Biochemist: How does a small helical binder grip a surface that mixes greasy loop residues with charged and polar side chains? Covering the former is favorable, but stripping water from the latter has a cost.

The target is an AAA+ ATPase domain-containing protein: MLTEETITKLNELRLYQMAEVFRKFQVDANSSALSFEERLGIMVDQEWSVRKSKKLSRLCKSAGYVFPHACIEDIRYDSTRRLDKTMIAKLSACTFIQKADNVIILGATGTGKSYLSCAIGIAANRNFYTVKYIRLPDLFSDLAVARAEGTYKQVIREFQSVRLLILDEWLLFPLTATEARDVMEIVEARYDRGSTVFCSQFQVEGWYEKIGEATFADAICDRIVHNAYTIVLEGESMRKILGVKK

The starting minibinder is: MDAFEQLEEGIDQAERNDDRDEKIYFLELALPYLRRAAKQEGDEERYQPLIERAERMLAEARQ

Modelled complex:
């Protein structure tokens, strides 16, 4: 079989890395020391590695992180922040995703909630989970546009179906009745099926007033908190007027 | 507090924030939300002064 024909067929089959490695074997005098099995193994390993790297890149890009280069190892454990290094290491192992458990990250503006949430999300991508990062106000904007365009069912399903959803700026603003209903549709669909990270400056006790609709507030909070890990990022914060700090 | 009063308090807090970048970040998120809330609750007259205040605060912060 002619070498050029083999290369052409590999490229036609979209085995581009195998074709490139095969071409290199034809011009490298040292490759004649390798068995057929060794050469084939090198060709397959290269194609496999490139495909896995491309898959990881697509997952990270489609997640839409505000910090696309966030890294668990870069998190600073300052004595004033009271971060639980063991808890963060557990979350980076992604067993909470397998259990469909939630994560609640609490802290004032500027304490690193967004960075930590992105770092957890990127760790999930490295385990080949689908992730979506969005700020809650932007999620409501997307749903409003989707309603106007007649694509609501398609758009909300994307938030319902990803393995890890990261909701940043959770309840920064109080919810309208429509928004409370949309949140309930998302939380209910994800219960016991997908994991969600909630980044908020408000403790859970303060969420009820923000949701506003008493029926939805109870249902939403119960579903979120039932199986949730909580991380508190301390530092300069707004006065916790509605919550008691002990 | 109702939704409007909570938003008003948030704008008051942003006004007192000395960090220019945090103020801009908050106001850029708040303005689309205020406009949407005004329409969804059917209360555009109540919200309009708060929207105009937030717009002035954002313009001033960007200078």
């Amino acid at each position: 079989m002619l070498t050029e024909e083999t290369i052409t067929k590999l490229n036609e089959l979209r085995l581009y890395q195998m074709a490139e490695v095969f071409r290199k074997f034809q011009v490298d005098a040292n490759s004649s020391a390798l068995s057929f099995e060794e050469r084939l193994g090198i060709m397959v390993d290269q194609e496999w590695s490139v495909r896995k790297s491309k898959k990881l890149s697509r997952l990270c890009k489609s997640a839409g992180y505000v910090f696309p280069h966030a890294c668990i190892e870069d998190i600073r454990y300052d004595s004033t922040r009271r971060l639980d290094k063991t808890m963060i290491a557990k979350l980076s192992a992604c067993t909470f995703i397998q259990k469909a458990d939630n994560v609640i990250i609490l802290g004032a503006t500027g304490t690193g909630k967004s960075y930590l949430s992105c770092a957890i999300g990127i760790a999930a991508n490295r385990n080949f989970y689908t992730v979506k990062y969005i700020r809650l106000p932007d999620l409501f904007s997307d749903l409003a546009v989707a309603r106007a365009e007649g694509t609501y069912k398609q758009v909300i399903r994307e938030f319902q179906s990803v393995r890890l959803l990261i909701l940043d700026e959770w309840l920064l603003f109080p919810l309208t009745a429509t928004e409370a209903r949309d949140v309930m549709e998302i939380v209910e669909a994800r219960y016991d099926r997908g994991s969600t990270v909630f980044c908020s400056q408000f403790q859970v006790e303060g969420w009820y007033e923000k949701i506003g609709e008493a029926t939805f507030a109870d249902a939403i909070c119960d579903r979120i908190v039932h199986n949730a890990y909580t991380i508190v990022l301390e530092g300069e914060s707004m006065r916790k007027i509605l919550g008691v700090k002990k | 507090m109702d939704a409007f009063e909570q938003l008003e308090e948030g704008i008051d807090q942003a006004e007192r924030n000395d960090d220019r970048d945090e103020k801009i970040y908050f106001l850029e998120l708040a303005l689309p939300y205020l406009r949407r809330a005004a329409k969804q609750e059917g209360d555009e007259e109540r919200y309009q002064p708060l929207i105009e205040r937030a717009e002035r605060m954002l313009a001033e912060a960007r200078q």

Structural biologist: Every structure and binding effect here is predicted, not measured. Residues I number above 100 are the target's; the rest are the binder's. Each step mutates the template, the best design so far.

Biochemist: Tyr33, on helix 2, lies against Phe173 and Glu179 and hydrogen-bonds to Pro174's backbone. How would you describe the impact of Y33K?

Structural biologist: Strongly negative, most likely. No reliable binding arrangement emerges, perhaps because this template depends on the ring's packing.

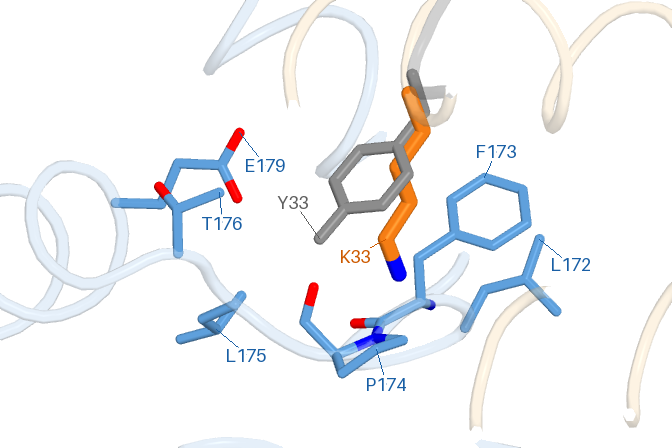
Y33K overlaid on the template's pose near Phe173 and Glu179, with the old side chain gray, the new orange and target residues blue. In every panel, a dashed line is a polar contact in that particular model; a bond that most other predictions lack is treated as absent in the text.

Biochemist: Arg36, on the same helix, touches Phe140, hydrogen-bonds to Ser141 and salt-bridges Glu179. R36H: gain, loss, or wash?

Structural biologist: A predicted loss. Histidine only rests against Ser141; being shorter and mostly neutral, it probably cannot replace the salt bridge.

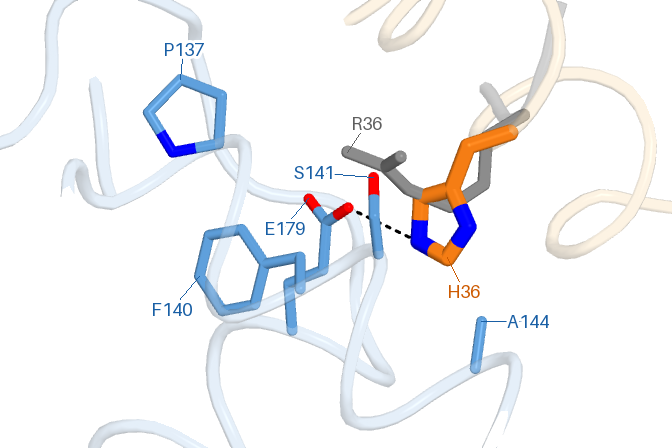
R36H beside Phe140, Ser141 and Glu179.

Biochemist: Ala30 touches Phe173. Does A30V, together with R36Y, strengthen or weaken binding?

Structural biologist: It is predicted to weaken greatly, leaving no convincing complex. Losing arginine's charge may matter, but valine's effect cannot be separated.

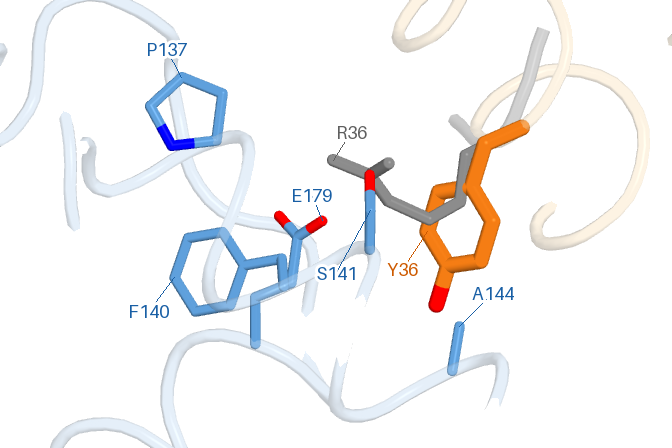
R36Y beside Phe140, Ser141 and Glu179.

Biochemist: Leu29, also on helix 2, meets Pro137 and Phe173. Is binding worse or better with L29M and Y33N?

Structural biologist: Far worse in the prediction, with placement uncertain. Both mutations may disturb the packing around Phe173.

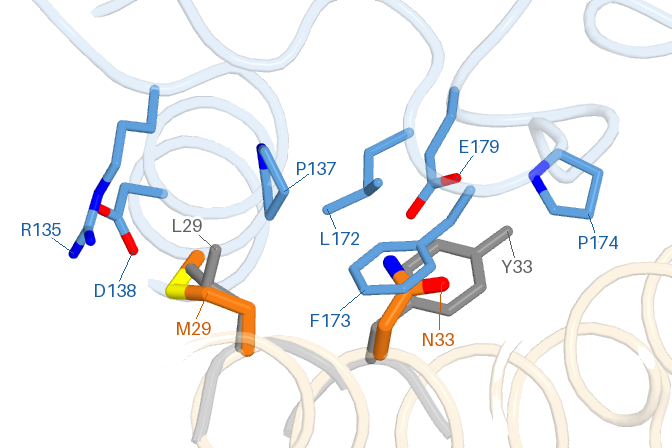
L29M and Y33N overlaid on the template's pose near Pro137 and Phe173.

Biochemist: On helix 1, Ala3 touches Pro174, while Gln13 has no consistent partner. Up, down, or flat for A3I with Q13V?

Structural biologist: Predicted binding goes up, and both join the template. Ile3 meets Thr176, and Val13 grazes Leu242 and Gly243. Added nonpolar surface may help at either position.

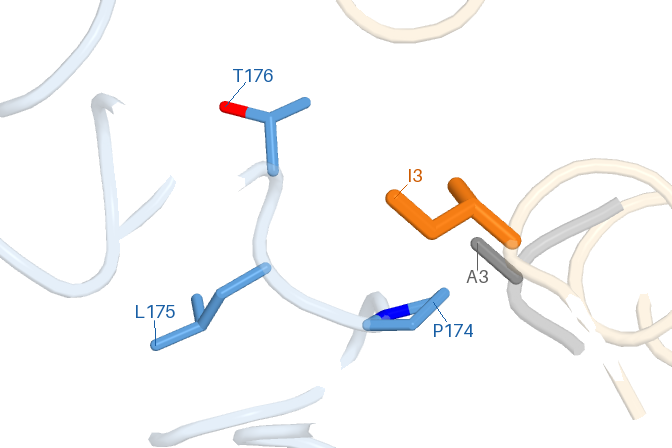
A3I beside Pro174, Leu175 and Thr176.

Biochemist: Met1 skims Glu209, and loop residue Asn17 makes no lasting contact. Do M1N and N17L improve or spoil binding?

Structural biologist: Neither, by prediction, so the template stays. Asn1 still skims Glu209 and Leu17 reaches Ile241. Leu29 trades Arg135 for Glu169, Tyr33 gains Pro137, and Glu22 loses Thr109, so the changes may cancel.

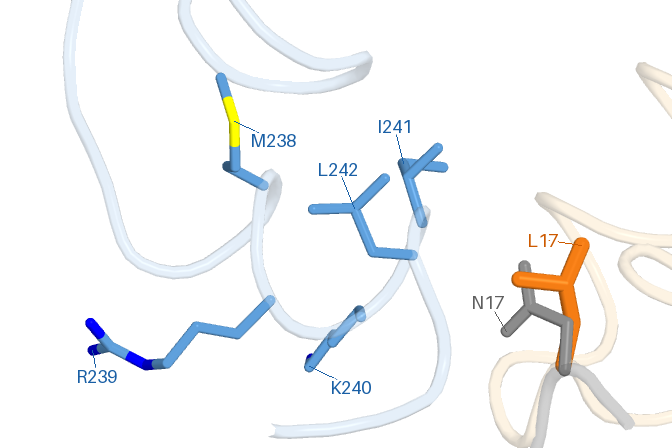
N17L near Ile241 and Leu242.

Biochemist: In this template, Leu29 touches Arg135, Pro137 and Phe173. What is the impact of L29R?

Structural biologist: Very negative, in the model, which finds no dependable fit. Arginine probably brings unwelcome charge into a greasy contact beside the positive Arg135.

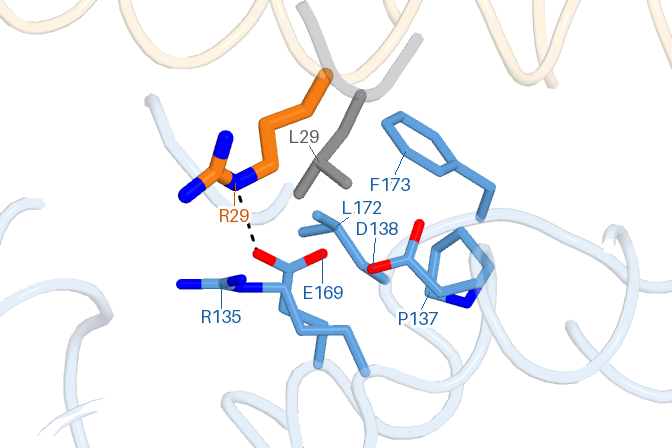
L29R among Arg135, Pro137 and Phe173.

Biochemist: Gln40, late in helix 2, leans on Thr176 and hydrogen-bonds to it. Is Q40M a gain, loss, or wash?

Structural biologist: A computed loss. Methionine touches Thr176 and Thr178, but that apparently does not repay the missing hydrogen bond.

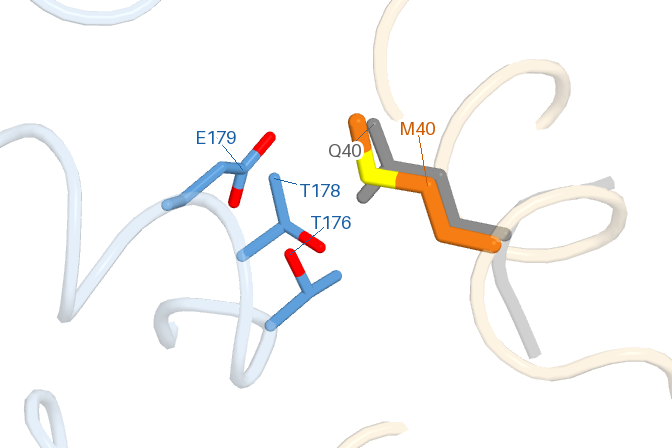
Q40M beside Thr176 and Thr178.

Biochemist: L29K replaces the leucine against Phe173, and R62K changes a helix 3 residue without regular target contact. Stronger or weaker?

Structural biologist: Predicted to be much weaker, with no settled placement. Charge at 29 is the likelier cause, given L29R, though it is not isolated here.

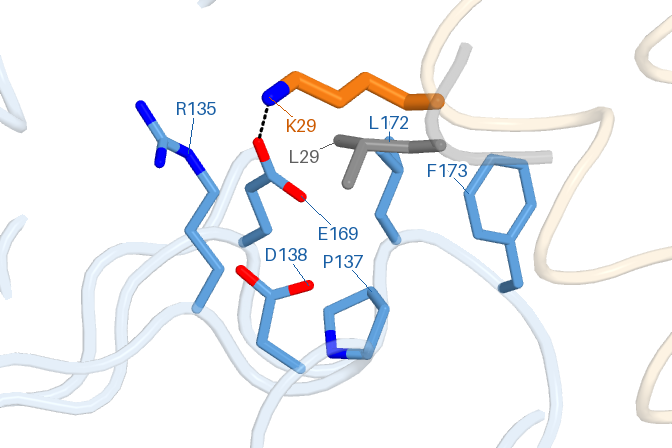
L29K among Arg135, Pro137 and Phe173.

Biochemist: Loop residue Asp18 has no stable target partner, whereas Arg36 pairs with Glu179. Worse or better with D18F and R36Y?

Structural biologist: Far worse, as modelled, and the complex is unresolved. Both variants containing R36Y fare badly, which points toward the lost arginine without proving it.

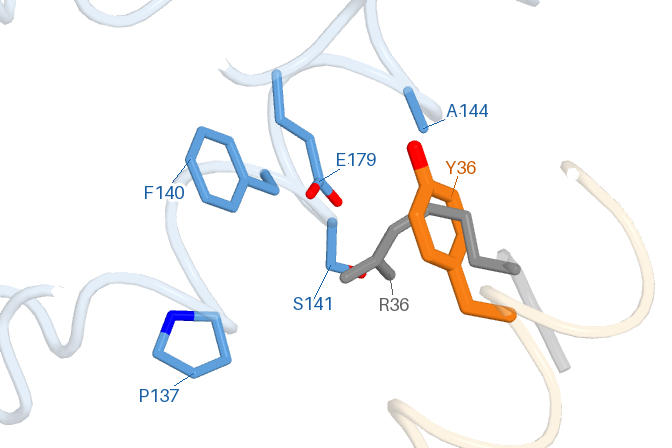
R36Y near Pro137, Phe140 and Glu179.

Biochemist: On helix 2, Tyr25 hydrogen-bonds to Glu169, and Phe26 covers Leu172 and Phe173. Up, down, or flat for Y25Q with F26L?

Structural biologist: Sharply down, in the prediction, with no trustworthy geometry. Smaller side chains may leave gaps, but I cannot say which ring matters more.

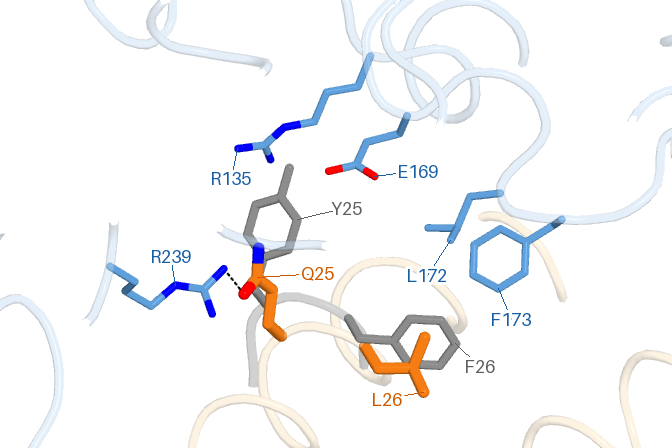
Y25Q and F26L near Glu169, Leu172 and Phe173.

Biochemist: Glu22 touches Thr109, and Tyr33 now hydrogen-bonds to Glu179 as well as Pro174's backbone. Do E22R and Y33L improve or spoil things?

Structural biologist: They are expected to spoil binding badly, and no clear arrangement appears. Leucine cannot make those hydrogen bonds, though the charge reversal may also contribute.

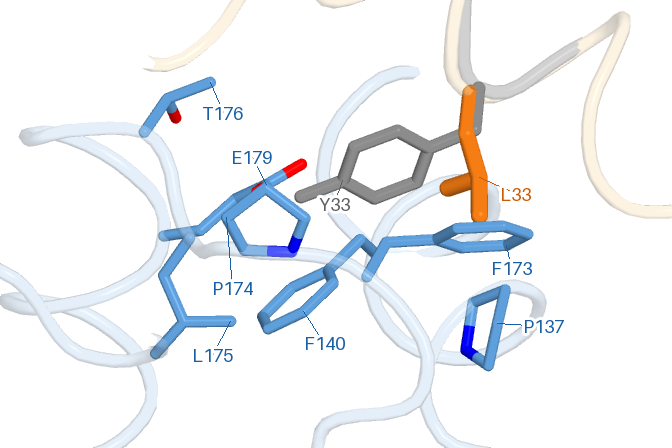
Y33L overlaid on the template's pose near Pro174 and Glu179.

Biochemist: What is the impact of N17H, at the unengaged loop position, plus L29R, at the leucine beside Arg135?

Structural biologist: Strongly negative, by prediction, without a credible complex. L29R alone does likewise, so it probably suffices as an explanation.

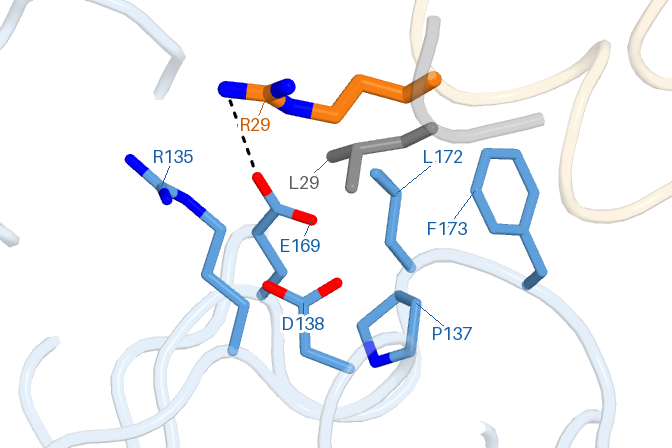
L29R near Arg135, Asp138 and Phe173.

Biochemist: Ile3 rests on Thr176, and Asn17 remains unengaged. I3L with N17L: gain, loss, or wash?

Structural biologist: A predicted gain, and both carry forward. Leu3 spans Pro174 and Thr176, while Leu17 finds no steady partner. Leucine's shape may suit position 3 better, but neither mutation is tested alone.

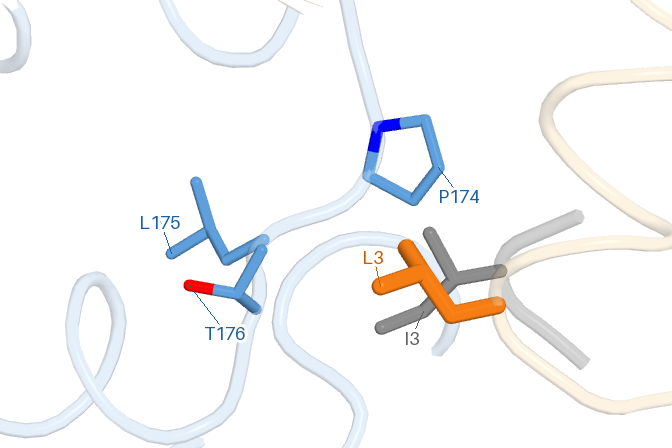
I3L beside Pro174 and Thr176.

Biochemist: With Leu3 seated there, Gln40 hydrogen-bonds to Thr176 and touches Thr178. Do L3Y and Q40Y strengthen or weaken binding?

Structural biologist: They are predicted to weaken it greatly. Tyr3 contacts Pro174, Leu175 and Thr176 and hydrogen-bonds to Pro174's backbone, but Tyr40 only brushes Ala144, and Leu29 loses Arg135. Those losses may outweigh the additions.

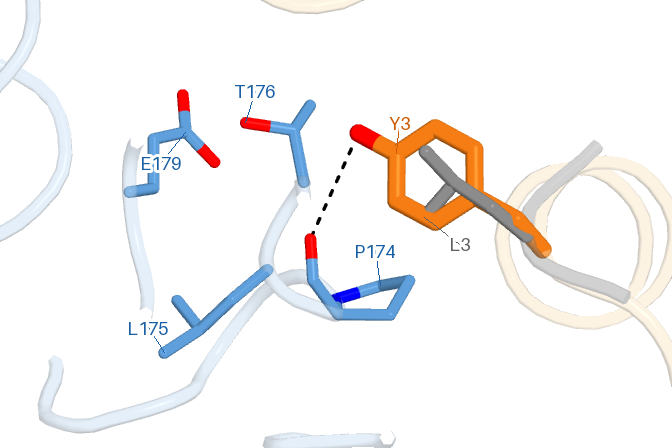
L3Y beside Pro174, Leu175 and Thr176.

Biochemist: Leu29 and Tyr33 both still touch Phe173. Worse or better with L29R and Y33K?

Structural biologist: Far worse, as computed, with no definite placement. L29R is damaging by itself earlier, so this says little about the lysine.

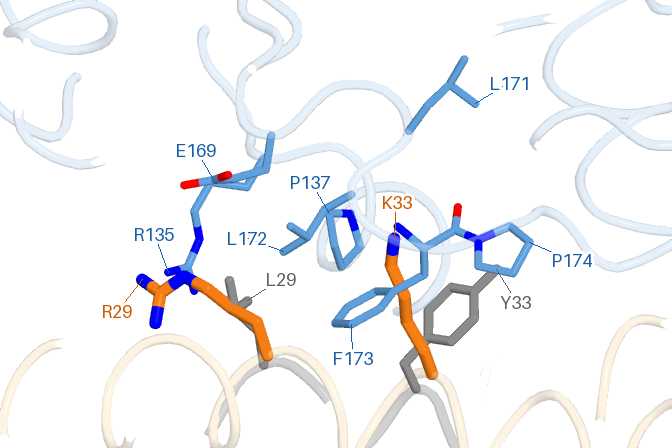
L29R and Y33K overlaid on the template's pose near Arg135 and Phe173.

Biochemist: Then take Y33K alone, replacing the ring that touches Phe173 and hydrogen-bonds to Pro174 and Glu179. Up, down, or flat?

Structural biologist: Far up, in the prediction, and it becomes the template. Lys33 keeps the Phe173 contact and the backbone bond to Pro174, and salt-bridges Glu179. Arg36 loses its bond to Pro137's backbone and its packing against Ser141, but the new charge pair plausibly outweighs that.

The same mutation fares far worse in the first step. Only Leu3, Val13 and Leu17 differ, so perhaps they steady the binder enough to spare the ring; the contacts do not establish how.

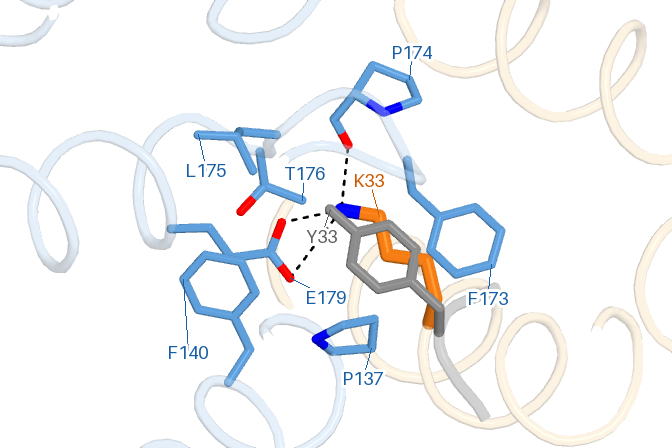
Y33K beside Phe173, Pro174 and Glu179.

Biochemist: Phe26 still covers Leu172 and Phe173, and Gln40 bonds to Thr176. What is the impact of F26R with Q40R?

Structural biologist: Very negative, most likely; the model cannot place the binder reliably. Lost aromatic packing, a disrupted hydrogen bond, or both could explain it.

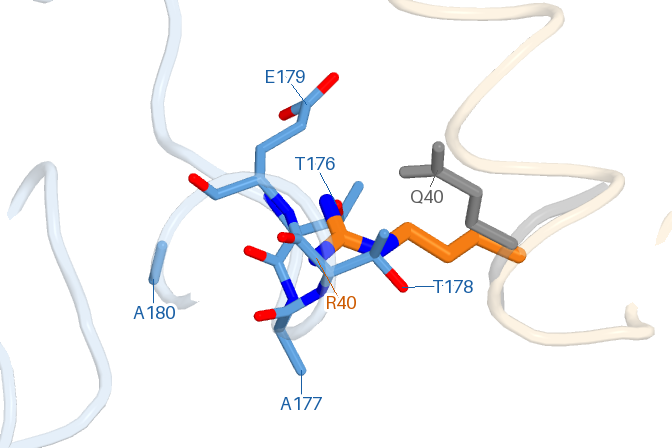
Q40R overlaid on the template's pose near Thr176 and Thr178.

Biochemist: Which design comes out best overall?

Structural biologist: The one carrying A3L, Q13V, N17L and Y33K, predicted to bind far better than the start: MDLFEQLEEGIDVAERLDDRDEKIYFLELALPKLRRAAKQEGDEERYQPLIERAERMLAEARQ

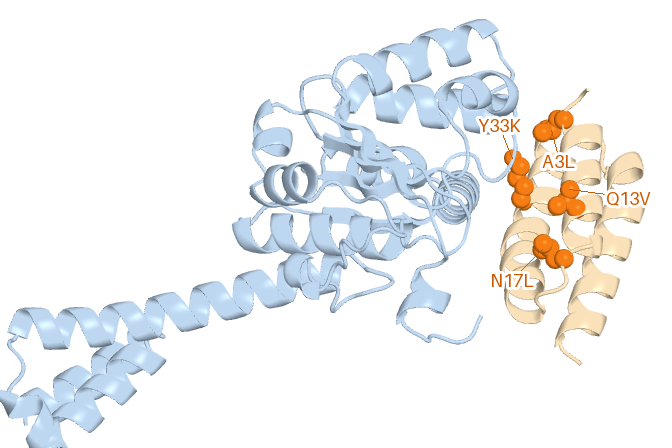
The final complex, with the target pale blue, the binder pale orange and side chains differing from the start as orange spheres.

Biochemist: So what does this target want from a binder?

Structural biologist: The predictions favor nonpolar cover over the target's Leu172, Phe173 and Pro174, supplied by the binder's Leu3, Leu7, Phe26, Leu29 and Ala30. Around that they favor matched polar partners: Tyr25 for Glu169, Gln40 for Thr176, and Arg36 and Lys33 for Glu179. Lysine beats tyrosine at 33 in the template carrying Leu3, Val13 and Leu17, but not in the starting design, so those residues are best kept together.

They disfavor positive charge at 29, giving up Arg36's salt bridge or Gln40's hydrogen bond, and, judging only from paired mutations, removing the rings at 25 and 26.